A protein surface crowded with acidic side chains poses an awkward problem: a partner that covers those charges must make up for the water it strips away, while also fitting the nonpolar patches and arginines between them. The site studied here, on a RimI-like ribosomal protein S18 acetylase from Actinomycetota, offered that mixture to a 70-residue minibinder.

The target sequence was: MAERNTSIESRGDVNRDQAQIVAYDVSHRSSLLDISIRAWAPVFPRLKAGTPEFVYDSFYPDGWEARQRADLAEVLDGEPENVDVAVLDGTPVGWACTRLHPEDFMGEIYVLAVDPAHQRIGIARMLMEHAYARAQAAGARMMMVETGDDPGHEPARGLYESDGFVRWPVARYFKDLRGLPPDS

The starting binder was: SFEEVRAAVLAAGWTLERQREYESKYQRIDRPPDDVHRYRKLVLRRGDIRLVVDYDVQNERVAAYERRIA

Modelled complex:
């Protein structure tokens, strides 16, 4: 009975070596938008809690989900050639949008989203490594990513810093103009 | 020039699938306001290989990437 564990071990071991990065196709669109809403769902309550109310209300008057879905749909529809999809057994589980800035010899990870059900098995790192390789092949000498300093983005900051990104500190300020008296 | 780049890839046997113009949507905080760049993009195919070309109009700089597609 020499055969008893070969099939079971193959079938029972799902790891990131079984995941593949493929070019975006329009058949992925629905899944990637749904994945993205799931991926950002834990972010926005903490972002809202850490953001002044007048700022949050200005950016998300119809709620974060509507805006996020619209913004990401614009990426998928407007620059599909920049999009890579992580698939596990043929099922989309994450995606990234990589932009190139030839003037700066720089690549940019513009979007990185991984289905929460498949986090911690290396999908995000696979997508990042693909983005690095794509940028390097096109002549880039560095990679840039922007993320928030709010509490909701703490896991993203941890991911990028653990992968060797060096933080460039910036500050953005907002002033609430509601209630200022008009000029006489 | 962009037209020279376009002519070269077509002469090399690439089939043009898409051409578009865009501006940088990246807004660096440390960048002057006049640092907005215009690009032209070519998306081409030859067999099951896709070539994506981004051409910076102002600096005449090219970035290109090939990948296999299903």
């Amino acid at each position: 009975m020499a055969e008893r564990n070969t099939s079971i071990e193959s079938r029972g071991d799902v790891n990131r070596d079984q995941a593949q990065i493929v070019a975006y196709d329009v058949s992925h669109r629905s899944s990637l938008l749904d994945i993205s809403i799931r991926a950002w769902a834990p972010v926005f309550p903490r972002l809202k809690a850490g953001t002044p109310e007048f700022v949050y209300d200005s950016f998300y008057p119809d709620g974060w989900e509507a805006r996020q879905r619209a913004d990401l749909a614009e990426v998928l529809d407007g620059e599909p050639e920049n999009v890579d999809v992580a698939v596990l057994d043929g099922t989309p589980v994450g995606w990234a949008c990589t932009r190139l800035h030839p003037e700066d010899f720089m690549g940019e990870i513009y979007v990185l989203a991984v289905d929460p059900a498949h986090q911690r098995i290396g999908i995000a790192r696979m997508l990042m490594e693909h983005a690095y390789a794509r940028a390097q092949a096109a002549g880039a000498r560095m990679m840039m990513v922007e993320t928030g300093d709010d509490p909701g983005h703490e896991p993203a900051r941890g991911l990028y810093e653990s992968d060797g990104f060096v933080r460039w500190p910036v500050a953005r300020y907002f002033k609430d103009l509601r209630g200022l008296p008009p000029d006489s | 020039s962009f037209e020279e780049v376009r002519a070269a890839v077509l002469a090399a046997g690439w089939t043009l699938e898409r051409q578009r113009e865009y501006e940088s949507k990246y807004q660096r905080i440390d960048r002057p306001p006049d640092d907005v760049h215009r690009y032209r993009k070519l998306v081409l195919r030859r067999g099951d290989i896709r070539l994506v070309v981004d051409y910076d109009v102002q600096n005449e700089r090219v970035a290109a990437y090939e990948r296999r597609i299903a």

Nothing was measured at the bench, so every structure and every outcome below is a computed prediction. Each mutant carried one or two swaps in the binder and was compared with the reference, meaning the best design up to that point, initially the starting binder.

In terms of predicted binding, methionine in place of Arg20 was a step backward from the reference. On the binder's first strand, the arginine had formed a salt bridge with the target's Glu81. Methionine is similarly flexible but uncharged, and the mutant could not be placed reliably on the target. The missing charge was one possible cause, though there were no new contacts to check it against.

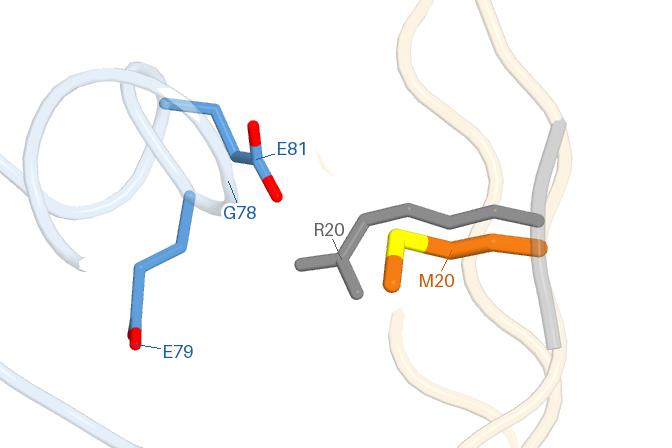
Methionine in place of Arg20 near the target's Gly78, Glu79 and Glu81, with the old side chain gray, the new one orange and target residues blue. Each close-up shows one of several predicted models, with close polar atoms joined by dashes; the description keeps to bonds found in a majority of the models.

Carrying phenylalanine in place of Ile29 and valine in place of Ala63, the binder was predicted to bind much like the reference, which was kept. In a loop, Ile29 had only grazed the target's Val170, whereas phenylalanine rested against its Trp168. On the fourth strand, valine kept alanine's contact with the target's Pro102 but traded Leu100 for Ala138. These new nonpolar contacts brought no net benefit.

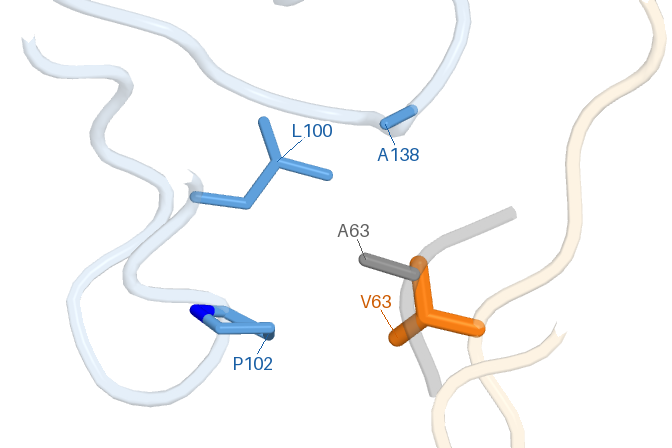
Valine in place of Ala63, with the target's Leu100, Pro102 and Ala138.

The next mutant had lysine in place of Tyr39 and tyrosine in place of Arg61, which appeared in the model to impair binding. Tyr39, on the second strand, had lain against the target's Pro102 and Glu103 and hydrogen-bonded to the latter. Arg61, on the fourth, had bonded to the backbone of both and touched the target's Phe105. No dependable complex emerged, and either swap could have loosened the hold on this loop.

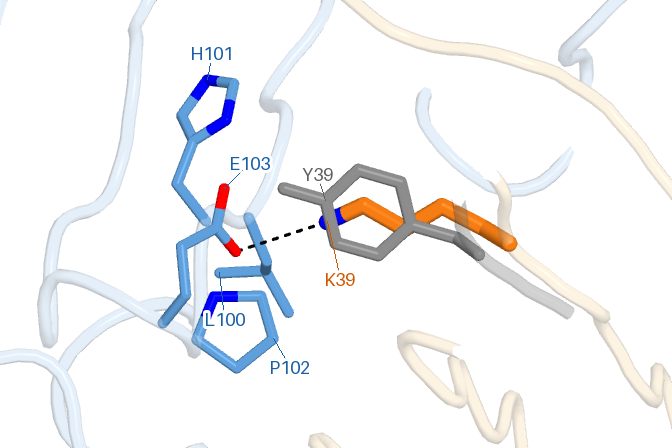
Lysine in place of Tyr39, with the target's Leu100, His101, Pro102 and Glu103.

For predicted binding, proline in place of Ile29 was an improvement, and this mutant became the reference. Where isoleucine had scarcely reached the target's Val170, proline settled against its Trp168. Proline rings sit well on aromatic faces, but phenylalanine had also reached this tryptophan without a net gain, so stiffening of the binder's loop may have contributed.

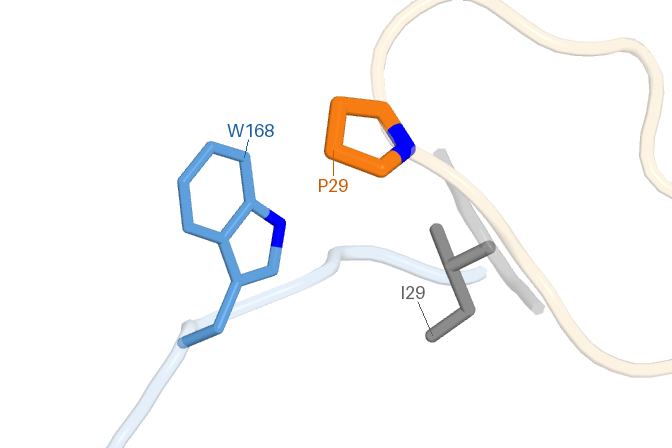
Proline in place of Ile29 beside the target's Trp168, with the old binder laid onto the new pose.

With tryptophan in place of Tyr39 and valine in place of Ala64, the binder was expected to bind far worse than the reference. The tyrosine had been hydrogen-bonding to the target's His101 and Glu103, while Ala64 merely brushed its Ala137 and Ala138. Tryptophan is bulkier and lacks the hydroxyl, a plausible source of trouble, but the mutant's position was too uncertain to clear the valine.

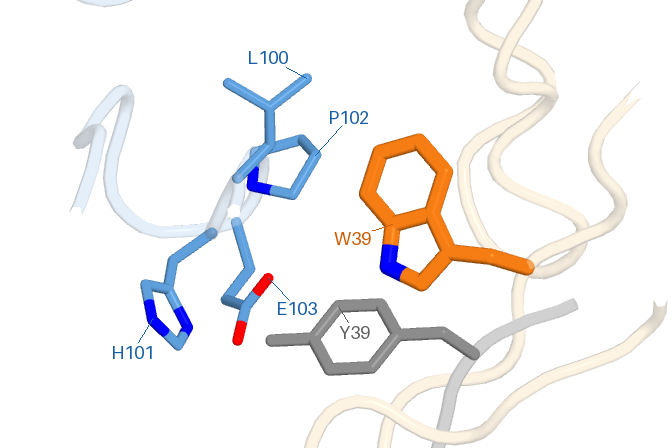
Tryptophan in place of Tyr39, with the target's Leu100, His101, Pro102 and Glu103.

Isoleucine in place of Ala63 and valine in place of Ile69 were modelled together and appeared to enhance binding, so both entered the reference. Isoleucine retained the contact with the target's Pro102 but not Leu100. Near the binder's end, valine met the target's Ala23, where Ile69 had made no lasting contact. The binder's Ser24 also gained hydrogen bonds to the target's His101 and Glu103, and neither swap could be credited alone.

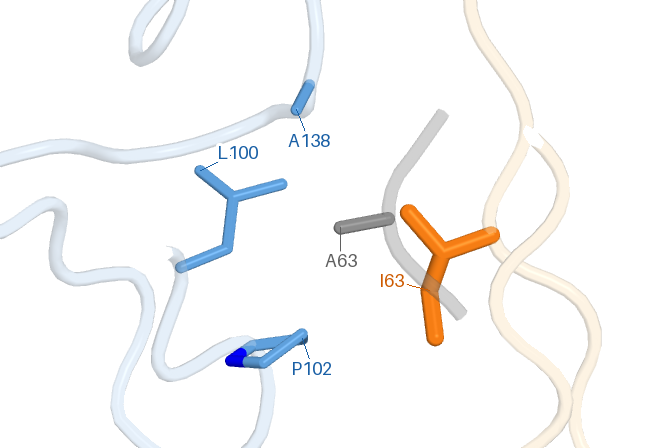
Isoleucine in place of Ala63, with the target's Leu100, Pro102 and Ala138.

In predicted binding, leucine in place of His37 with serine in place of Lys41 was a long step backward. On the second strand, His37 had leaned on the target's Glu103, and Lys41 had paired with its Glu81 and hydrogen-bonded to Asn82. Serine is too short and neutral to imitate lysine, and leucine offers an acid no polar partner. The model found no convincing arrangement.

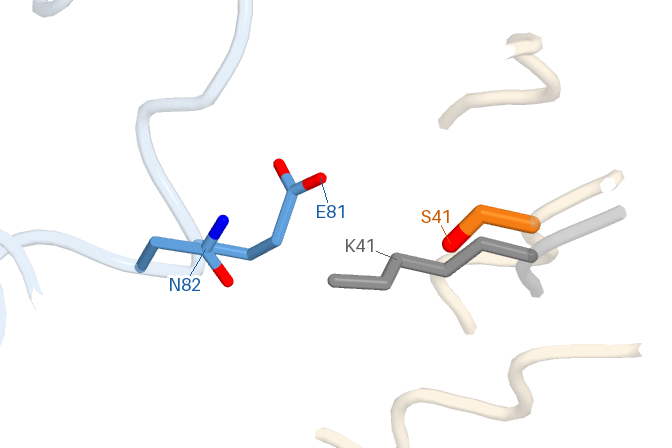
Serine in place of Lys41, with the target's Glu81 and Asn82.

Bearing arginine in place of Tyr39 and asparagine in place of Val43, the binder was predicted to bind far worse than the reference and could not be docked with confidence. The swaps removed the ring lying on the target's Pro102 and the valine touching its Glu81. A positive charge near the target's Glu103 might look attractive, but it did not rescue this pair.

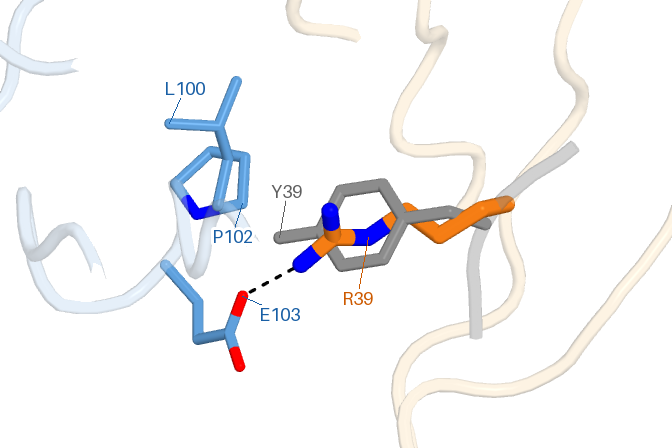
Arginine in place of Tyr39, with the target's Leu100, Pro102 and Glu103.

Another mutant combined isoleucine in place of Arg20 with lysine in place of Arg28, which appeared to impair modelled binding severely. Arg20 had touched the target's Glu79 and paired with Glu81, while the binder's loop residue Arg28 had paired with the target's Asp104. Lysine keeps the charge but has less reach and a different bonding geometry. Without a trustworthy complex, the effects could not be separated.

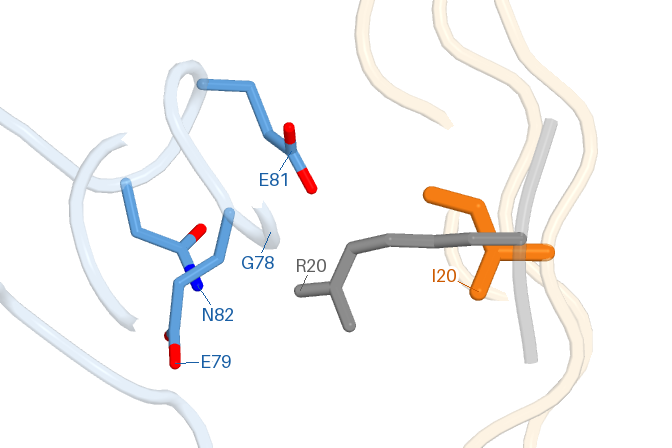
Isoleucine in place of Arg20, with the target's Gly78, Glu79, Glu81 and Asn82.

As for computed binding, asparagine in place of Pro29 with alanine in place of Arg67 fell far behind the reference. The proline had rested on the target's Trp168. Arg67, on the fourth strand, had touched the target's Ala23 and formed a salt bridge with Asp84, despite the like charge of its nearby Arg134. Removing contacts at both sites may explain why the binder found no definite placement.

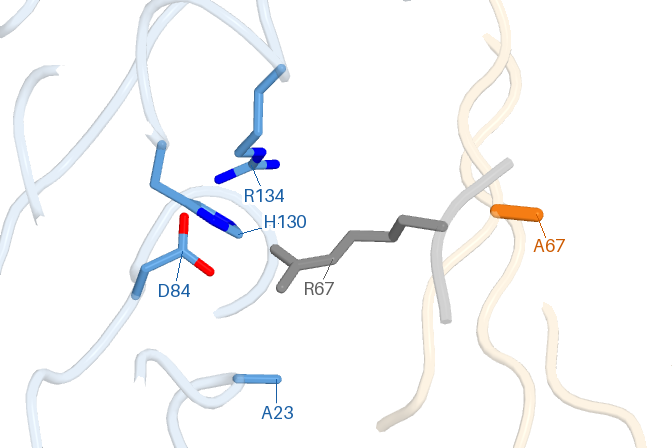
Alanine in place of Arg67, with the target's Ala23, Asp84, His130 and Arg134.

Given glutamine in place of Arg50 and alanine in place of Ile63, the binder was predicted to bind better, and it became the reference. Position 50, on the third strand, only skimmed the target before and after. The restored alanine touched the target's Pro102 just as isoleucine had, and the binder's Val52 regained contact with the target's Glu81. The contacts did not clearly explain the gain, but extra bulk at position 63 seemed unnecessary.

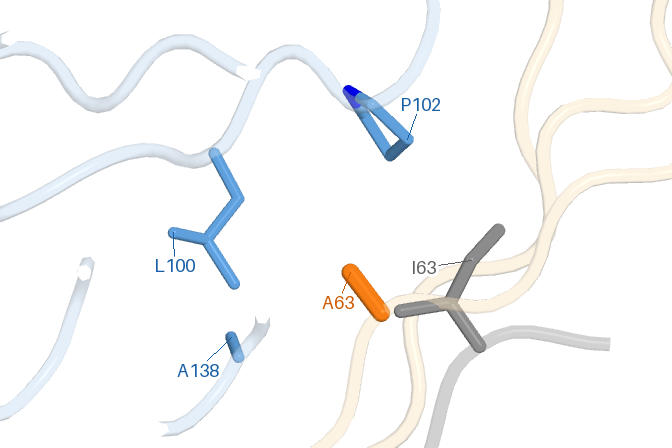
Alanine in place of Ile63, with the target's Leu100, Pro102 and Ala138.

Tryptophan in place of Lys41 was modelled alone and appeared to weaken binding greatly. The ring lay against the target's Glu79, giving up lysine's salt bridge to Glu81 and hydrogen bond to Asn82. The binder's Arg20 lost its bridge to the target's Glu81 too. Like the earlier serine mutant, this suggested that a long, positive side chain suited the position.

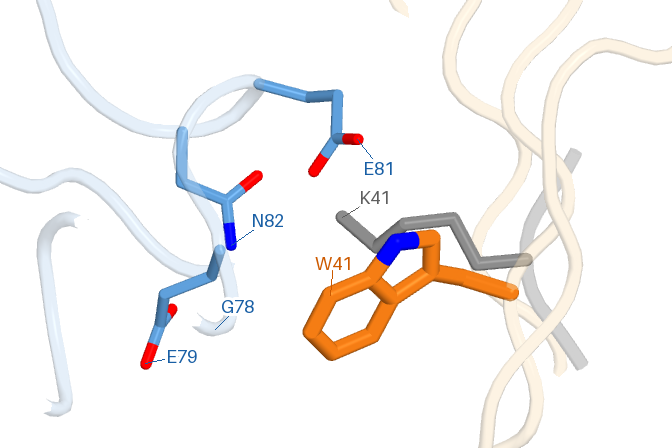
Tryptophan in place of Lys41, with the target's Gly78, Glu79, Glu81 and Asn82.

In terms of predicted binding, serine in place of Asn59 with glutamate in place of Ala63 was a setback. Serine lost asparagine's faint touch on the target's Glu103, and the binder's Arg61 lost its bond to that residue's backbone. Glutamate still met the target's Pro102, but a carboxylate is probably uncomfortable on so nonpolar a patch, although the serine may have shared the blame.

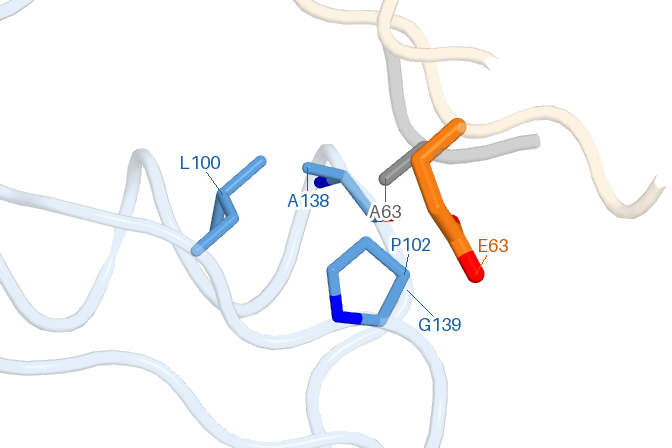
Glutamate in place of Ala63, with the target's Leu100, Pro102, Ala138 and Gly139.

Carrying phenylalanine in place of Tyr22 and tyrosine in place of Asp30, the binder was expected to bind about as well as the reference, which stood. Tyr22 had hardly reached the target's Leu100, Asp30 had no regular partner, and neither replacement engaged the target. Hydrogen bonds shifted elsewhere, but both positions seemed peripheral.

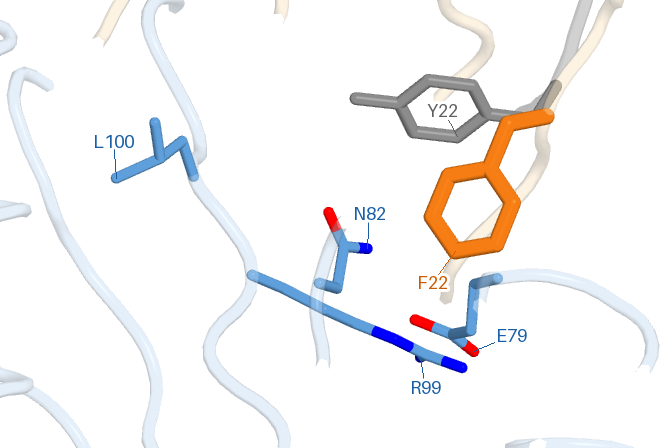
Phenylalanine in place of Tyr22, with the target's Glu79, Asn82, Arg99 and Leu100.

Arginine in place of Asp54 was also modelled singly, and it appeared to damage binding badly. On the third strand, aspartate had only grazed the target's Leu100 and Pro102. Arginine reached Leu100 and hydrogen-bonded to Asn82, but approached the target's positive Arg134. Meanwhile the binder's Lys41 lost its bond to that asparagine, and Arg20 its salt bridge. Repulsion and competition probably outweighed the new contacts.

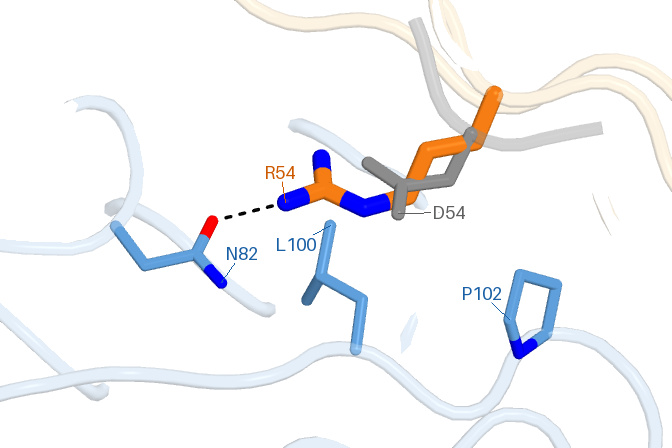
Arginine in place of Asp54, with the target's Asn82, Leu100 and Pro102.

For computed binding, glycine in place of Gln27 with alanine in place of Asp56 was an advance, and both were carried into the reference. Position 27 made no sustained contact either way. Asp56, on the third strand, had touched the target's Pro102 while sitting near the like charge of Glu103; alanine lay against that glutamate without repulsion. The binder's Asp34 also gained a salt bridge to the target's Arg172. Charge relief was a reasonable explanation, though glycine could have helped by reshaping the backbone.

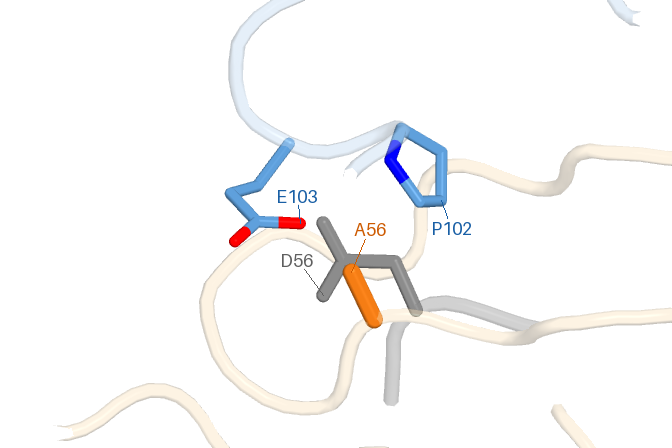
Alanine in place of Asp56, with the target's Pro102 and Glu103.

With glutamate in place of Pro29 and proline in place of Val69, the binder was predicted to bind far worse than the reference. Glutamate abandoned the target's Trp168, and the new proline lost valine's light touch on its Ala23. The whole binder shifted, and its Arg28 parted from the target's Asp104. This fitted a role for Pro29 in holding the loop, without isolating it.

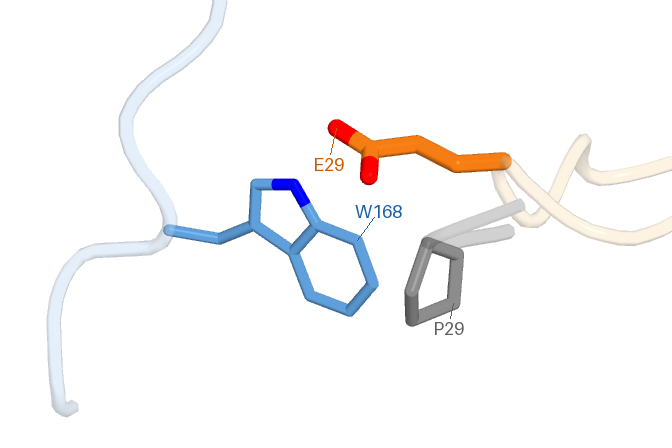
Glutamate in place of Pro29, with the target's Trp168.

Asparagine in place of Arg20 appeared to leave modelled binding essentially unaffected, and the reference was retained. The salt bridge to the target's Glu81 vanished with nothing replacing it, so that bridge was dispensable here, and charge loss alone was an incomplete account of the methionine mutant. A polar residue may suit this spot better than a greasy one, or the intervening swaps may have made the binder more tolerant.

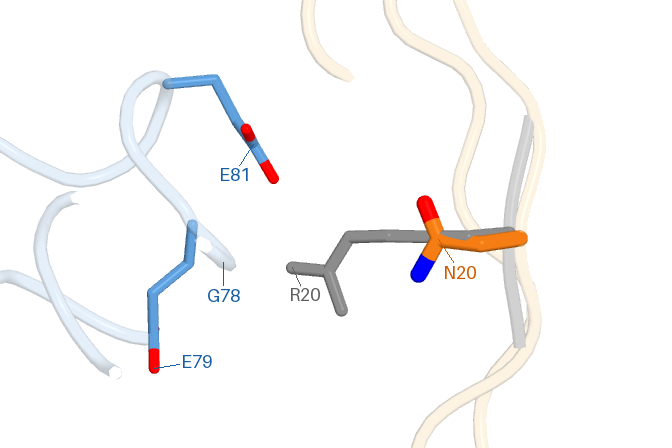
Asparagine in place of Arg20, with the target's Gly78, Glu79 and Glu81.

The best design overall was therefore that reference, which differed from the start by Gly27, Pro29, Gln50, Ala56 and Val69. It was predicted to bind far better than the starting binder, with a confidently modelled interface.

Its sequence was: SFEEVRAAVLAAGWTLERQREYESKYGRPDRPPDDVHRYRKLVLRRGDIQLVVDYAVQNERVAAYERRVA

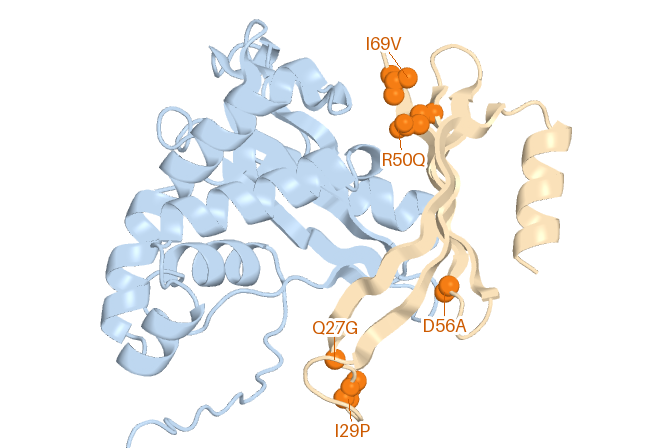
The whole final complex, with the target pale blue, the binder pale orange and side chains that differ from the start as orange spheres.

Taken together, the predictions favored a binder with positive charge in specific places. The clearest case was Lys41, facing the target's Glu81 and Asn82. The binder's Arg28 and Arg67 paired with the target's Asp104 and Asp84, though each was only changed alongside another residue. Around the target's His101, Pro102 and Glu103, the favored design used Tyr26, Tyr39 and Arg61 to combine close packing with hydrogen bonds, and small, neutral side chains at 56 and 63. Proline at 29 suited the target's Trp168.

The predictions argued against tryptophan at binder position 41, arginine at 54 near the target's Arg134, and nonpolar residues at 20. Less firmly, because the swaps came in pairs, they disfavored replacing Tyr39 or placing acids at 29, 56 or 63. An added contact was no guarantee of better predicted binding, especially where it disturbed polar pairings already in place.